# Design review: a minibinder for the Rho GTPase-activating protein 5 pG1 domain

The target is the pG1 pseudoGTPase domain of human Rho GTPase-activating protein 5.

Target sequence: STNIDKVNLFILGKDGLAQELANEIRTQSTDDEYALDGKIYELDLRPVDAKSPYFLSQLWTAAFKPHGCFCVFNSIESLSFIGEFIGKIRTEASQIRKDKYMANLPFTLILANQRDSISKNLPILRHQGQQLANKLQCPFVDVPAGTYPRKFNETQIKQALRGVLESVKHNLDV

Starting binder sequence: MTAEERMARLVRFVLSFHPDASEEEIKKAGRMTARNNGPDFGSLTDEQIDAIALQVTREVAAAQ

Predicted starting complex, target first:
Amino acid sequence: STNIDKVNLFILGKDGLAQELANEIRTQSTDDEYALDGKIYELDLRPVDAKSPYFLSQLWTAAFKPHGCFCVFNSIESLSFIGEFIGKIRTEASQIRKDKYMANLPFTLILANQRDSISKNLPILRHQGQQLANKLQCPFVDVPAGTYPRKFNETQIKQALRGVLESVKHNLDV
Amino acid sequence: MTAEERMARLVRFVLSFHPDASEEEIKKAGRMTARNNGPDFGSLTDEQIDAIALQVTREVAAAQ
Repeated sequence: STNIDKVNLFILGKDGLAQELANEIRTQSTDDEYALDGKIYELDLRPVDAKSPYFLSQLWTAAFKPHGCFCVFNSIESLSFIGEFIGKIRTEASQIRKDKYMANLPFTLILANQRDSISKNLPILRHQGQQLANKLQCPFVDVPAGTYPRKFNETQIKQALRGVLESVKHNLDV
Repeated sequence: MTAEERMARLVRFVLSFHPDASEEEIKKAGRMTARNNGPDFGSLTDEQIDAIALQVTREVAAAQ
């Protein structure tokens, strides 16, 4: 279309992180329109909490074909969940469903580096996040806190979005 | 693979991440997935989905 490209994004995380990231991205948007690098996108953001036993049902729907999924973590536990999930969905999706879109879904790992008092384990968590992203061949973005009252640094959010939106832009041009 | 077999694999997938989910939560997850993905699961009735969810949940619990 010559109008506004629509981009469907899932955000997966634990303990409300997905919703927090979705809220921050919406704060940077005007009426669900997100401007980046001279182009405007209509973002449909669907945060999904990994602690819900319904998380897979919410991610896996024929009516919403996601263009990408942000996997946000802030602990070794949440990173481990993400790694196991991505590995398992890539191997199991085609056996559970005839439609293989989930098997090829682009993932981006996002470190929610939100607290100055995050323990002395932050370098370890960042390193492990990067190692997992490399193993899974996914982009990795480290997002620190923004200037109060923003929970996420705007520049790093744009970097994460740029990766997905550039991919969508490339695939949508016919 | 049949719709029944696909539903069983879905239930096992969910249980691998949520082994403490209740039987009622697993039944609901199965029904939600079927409604969201009619072409893959539309031949299954809610009663069939519930039976599969319960059977797999009990199989997983027994293996622990």

All structures and outcomes here are computed predictions, and none has been tested by experiment.

1. The first mutant changes D to V at position 40 of the binder, which seems not to matter for predicted binding. In this loop, valine gives up a salt bridge to target R97 and contact with target K98, but still rests against R97, so the charge pair appears dispensable. The starting design remains the template, meaning the best design so far, from which each mutant is made and against which it is judged.

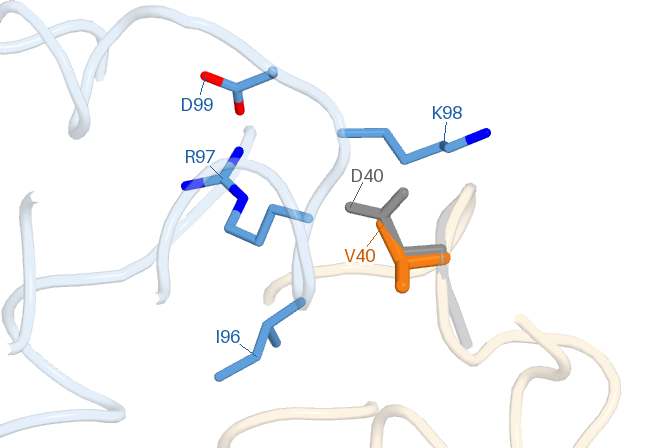
D to V at position 40, with the old side chain gray, the new one orange, and target I96, R97, K98 and D99 blue. Dashes in these pictures mark polar contacts in a single prediction; the text follows the consensus of the predictions, so the two can differ.

2. With V to T at position 11, H to F at position 18 and F to Y at position 41, predicted affinity falls far below the template's. Binder H18 hydrogen-bonds to the backbone of target A50 and S52, whereas the other two positions hardly meet the target. Phenylalanine cannot make those bonds, a plausible cause, although the mutant has no reliable placement to inspect.

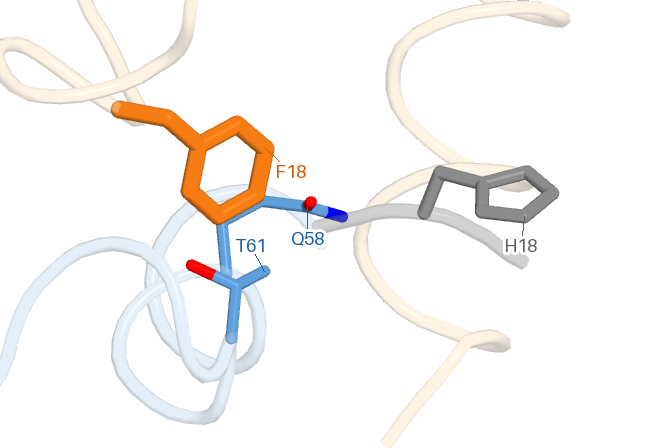
H to F at position 18, with the old binder overlaid on the new pose, near target Q58 and T61.

3. Changing N to Q at position 37 would probably leave modelled binding about where it is. The loop asparagine hydrogen-bonds to target R97 and the backbone of target W60 and A62, while the longer glutamine only grazes A62 and R97. Either those bonds contribute little or new contacts compensate, such as binder F41 against target R97. The template is unchanged.

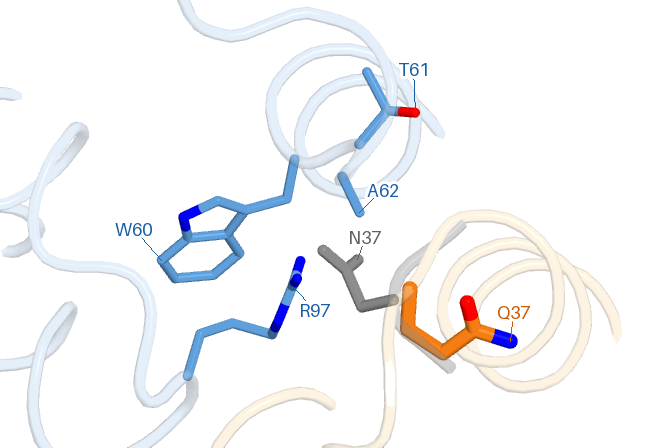
N to Q at position 37, beside target W60, T61, A62 and R97.

4. As for R to W at position 6, F to S at position 13 and D to Y at position 40, the binder ends up with weaker predicted binding. On the first helix, F13 covers a patch including target L56, F85, I89 and I96, which serine is too small to fill. Binder W6 and Y40 both leave their predecessors' partners and meet target A62, suggesting a shifted pose. No substitution can be blamed alone, and none is kept.

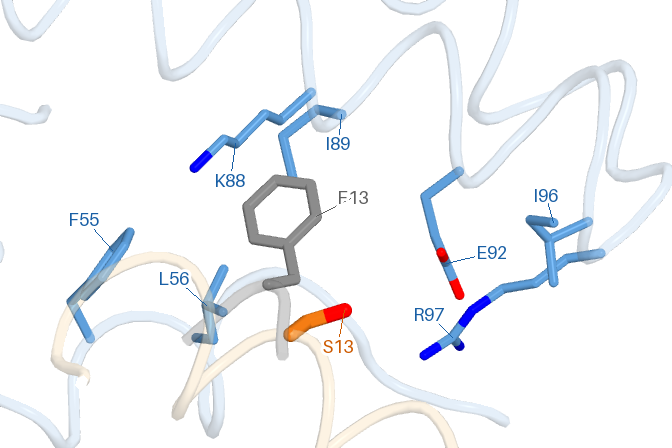
F to S at position 13, with target residues including L56, I89, E92 and I96.

5. Against the template, M to P at position 1, L to F at position 10 and N to R at position 36 give better predicted binding. Binder F10 keeps target L56 and I96 and trades W60 for S57. Binder R36 loses a hydrogen bond to the target S57 backbone but holds on to T61 and A62, while binder P1 only brushes target Q95. The larger ring may suit the hydrophobic surface, though its effect is not isolated. This mutant becomes the template.

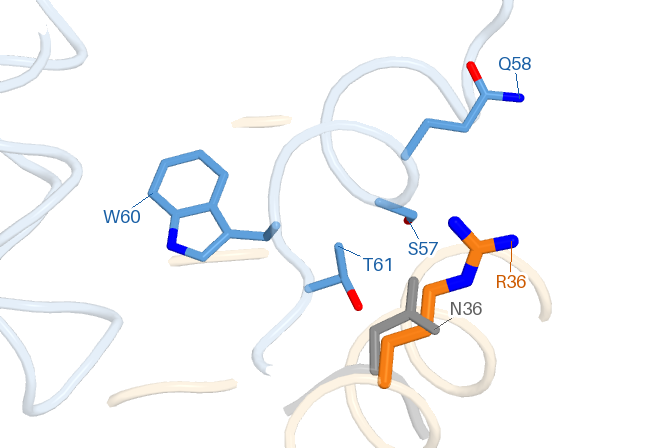
N to R at position 36, near target S57, Q58, W60 and T61.

6. In silico, H to F at position 18, M to A at position 32 and T to E at position 33 should lower affinity sharply. Besides removing the histidine's hydrogen bonds, they shorten a side chain lying against target Y54 and S57 and put a charge where threonine bonds to S57. Any of these could matter, and no dependable pose emerges.

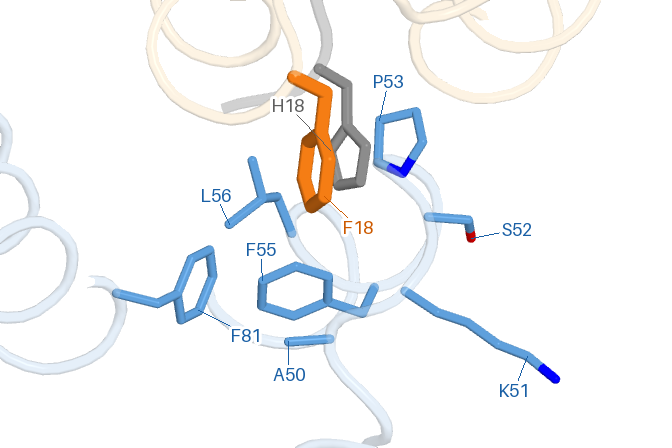
H to F at position 18, with target residues including A50, K51, S52, P53 and F55.

7. Together, F to L at position 13, P to D at position 39 and T to S at position 45 seem to help predicted binding. Leucine keeps target L56, W60, K88 and E92 and exchanges I89 for I96, so a ring appears unnecessary here. Binder position 39 still bonds through its backbone to target K98, and position 45 has no lasting contact. The contacts do not single out a cause. All three enter the template.

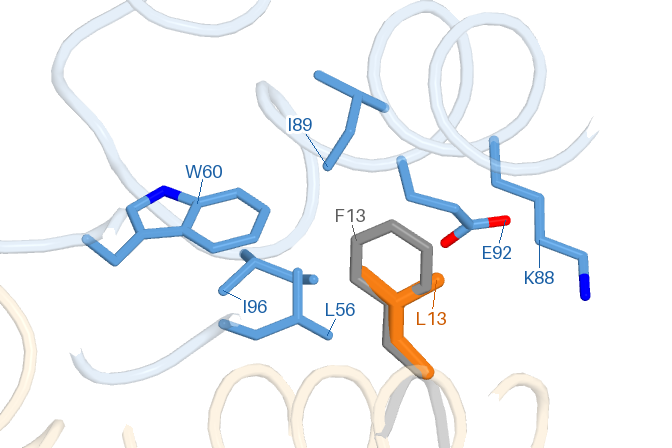
F to L at position 13, among target L56, W60, K88, I89, E92 and I96.

8. For K to R at position 28, T to L at position 33 and R to N at position 36, computed affinity is greatly decreased relative to the template. The original residues, all on the second helix, meet target Y54, S57 and T61 respectively. The mutant's placement is too uncertain to say what replaces those contacts, and it is dropped.

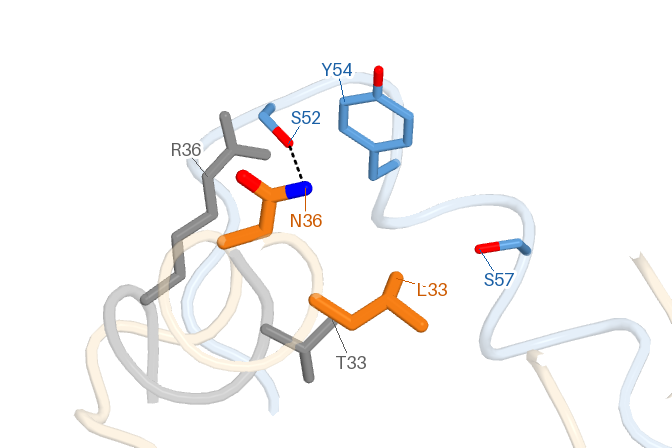
R to N at position 36 and T to L at position 33, with the old binder overlaid on the new pose, near target S52, Y54 and S57.

9. If T to L at position 33 and R to N at position 36 come with D to V at position 40, predicted binding is about unchanged. Binder L33 trades the bond to target S57 for contact with W60, binder N36 bonds to the S57 backbone, and V40 loses the salt bridge to target R97. Tolerance of the shared pair casts suspicion on arginine at position 28 in the previous mutant, although valine could be compensating here. The template stays.

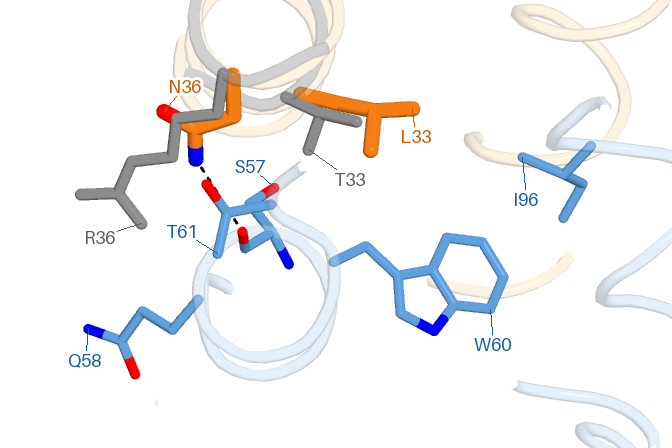
R to N at position 36 and T to L at position 33, near target S57, Q58, W60, T61 and I96.

10. With H to N at position 18, R to E at position 35 and A to E at position 61, the binder ends up far worse in predicted binding. Of the original residues, only H18 steadily engages the target, at A50 to P53 and F55. Asparagine can hydrogen-bond but may lack the ring's reach and packing surface. With no trustworthy pose and two charge changes alongside, that reading is tentative.

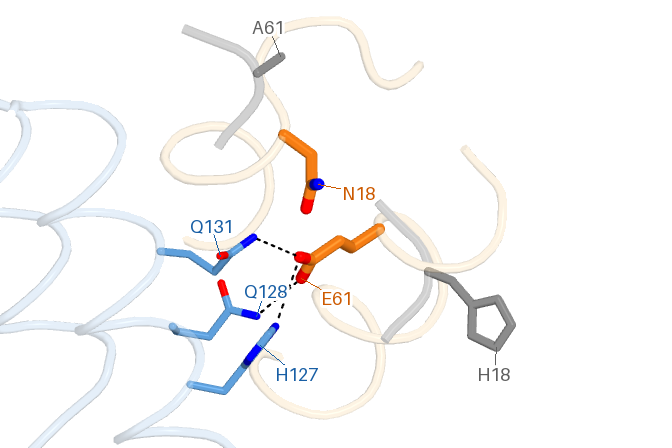
H to N at position 18 and A to E at position 61, with the old binder overlaid on the new pose, near target H127, Q128 and Q131.

11. Compared with the template, D to E at position 46 is predicted to bind far worse. This third-helix aspartate has no persistent target contact, yet the mutant cannot be placed with confidence. The contacts do not explain the result.

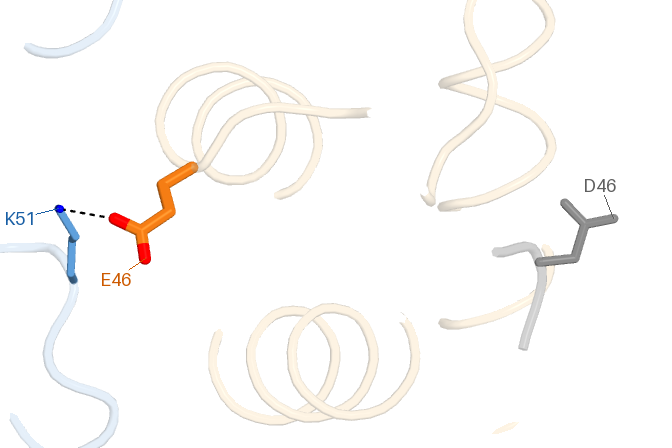
D to E at position 46, with the old binder overlaid on the new pose, near target K51.

12. By computation, T to A at position 33 should raise affinity. Alanine sits against target S57 where threonine hydrogen-bonds to it. Binder F10 also gains contact with S57, and binder N37 settles against target W60 and A62 while losing hydrogen bonds to A62 and R97. A small, helix-favoring residue may let the second helix seat more snugly. The substitution joins the template.

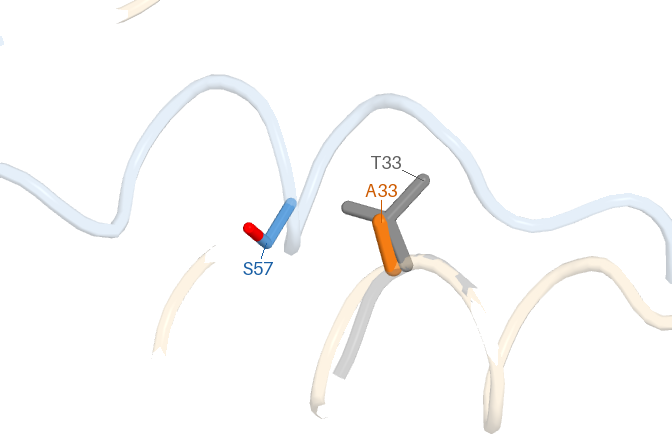
T to A at position 33, beside target S57.

13. Combining R to N at position 36, D to E at position 40 and E to D at position 47 seems to hurt predicted binding. Binder N36 regains its bond to the target S57 backbone, but E40 loses the aspartate's hydrogen bond to target W60 and lies near target D99. Repulsion between those acids may contribute. Binder position 47 makes no steady contact either way.

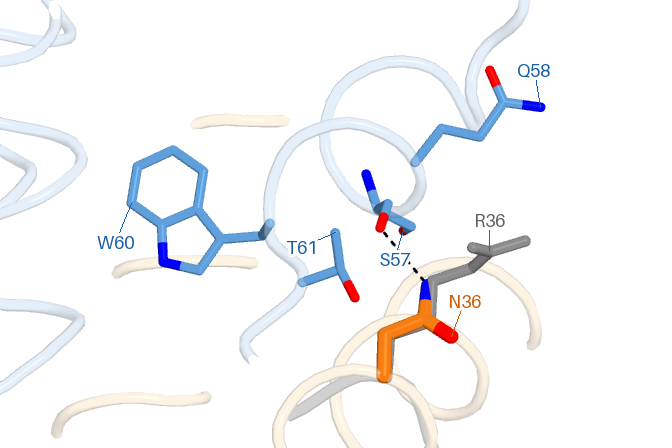
R to N at position 36, near target S57, Q58, W60 and T61.

14. With F to V at position 17, expected affinity drops steeply relative to the template. The phenylalanine reaches from the first helix into a site lined by target F55, L56, F81, E84, F85 and K88. Valine still touches the hydrophobic residues but loses E84 and K88. It probably underfills this aromatic pocket, and its branched shape is also less suited to a helix.

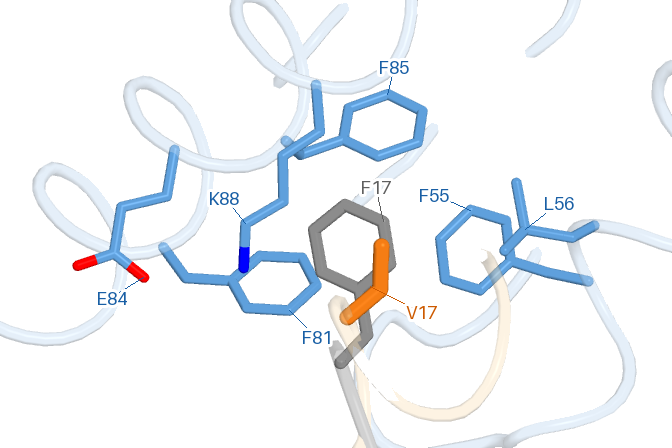
F to V at position 17, among target F55, L56, F81, E84, F85 and K88.

15. If R to L at position 9, L to W at position 13 and D to W at position 40 were adopted, modelled binding would be severely compromised. Binder L9 keeps target Q95 but loses I96. Both tryptophans touch more of the target, and W13 hydrogen-bonds to target E92, yet binder F10 loses target W60 and binder A33 loses target S57. The added bulk may unseat neighboring contacts.

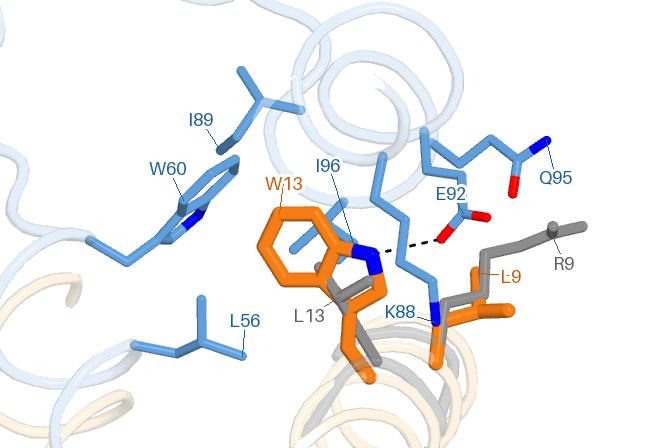
L to W at position 13 and R to L at position 9, with target residues including L56, W60, E92, Q95 and I96.

16. As for P to E at position 1, A to L at position 33 and R to N at position 36, predicted binding ends up much weaker. In the template these positions skim target Q95, rest on S57 and engage T61 and A62, respectively; the mutant has no credible pose. Leucine may crowd S57, but mutant 9 tolerates the same residues at positions 33 and 36, so the cause is unresolved.

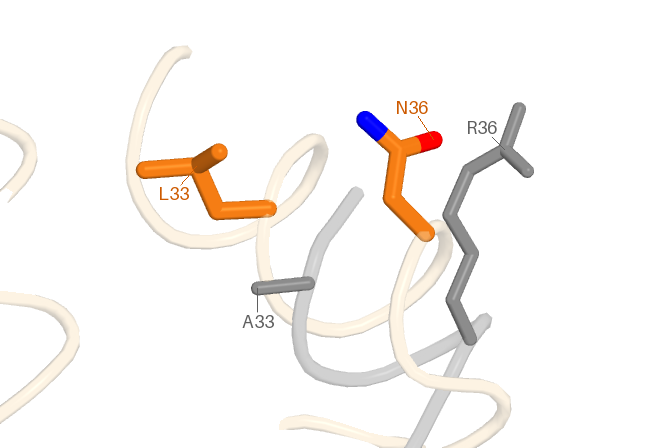
R to N at position 36 and A to L at position 33, with the old binder overlaid on the new pose.

The best design overall is mutant 12, which has a confidently modelled interface and is predicted to bind far better than the start. It carries P1, F10 and R36 from mutant 5, L13, D39 and S45 from mutant 7, and its own A33.

Final binder sequence: PTAEERMARFVRLVLSFHPDASEEEIKKAGRMAARRNGDDFGSLSDEQIDAIALQVTREVAAAQ

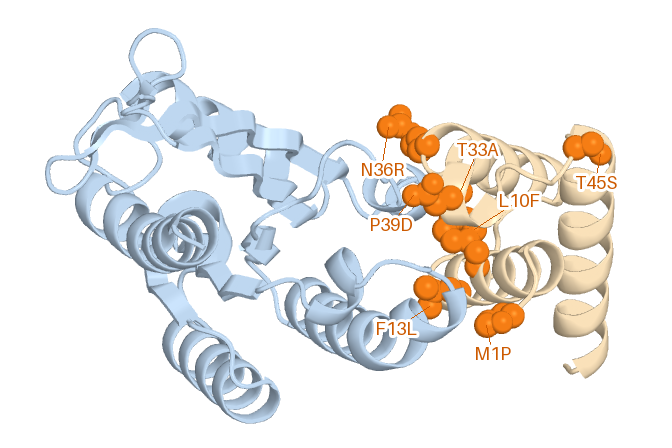
The final complex, with the target pale blue, the binder pale orange and side chains that differ from the start as orange spheres.

The predictions favor a hydrophobic face on the binder's first helix. The clearest preference is for phenylalanine over valine at position 17, against target F55, F81 and F85. Binder F10 and L13 extend that face around target L56, though both arrive with other substitutions. Position 13 seems to suit a medium-sized hydrophobic residue, since mutants carrying serine or tryptophan there fare worse. Histidine at position 18 bonds to the target's loop backbone, and every mutant replacing it does far worse, always alongside other changes.

On the second helix, the predictions favor alanine at position 33 against target S57, the only gain traced to a single substitution. The best design also keeps K28 and M32 on target Y54, and R36 on target T61. The following binder loop is more forgiving, accepting Q37 or V40 in the starting design, although mutants with larger residues at position 40 all lose ground. The models argue against adding bulk merely to gain contacts, and against assuming that a conservative change outside the interface, such as D to E at position 46, is harmless.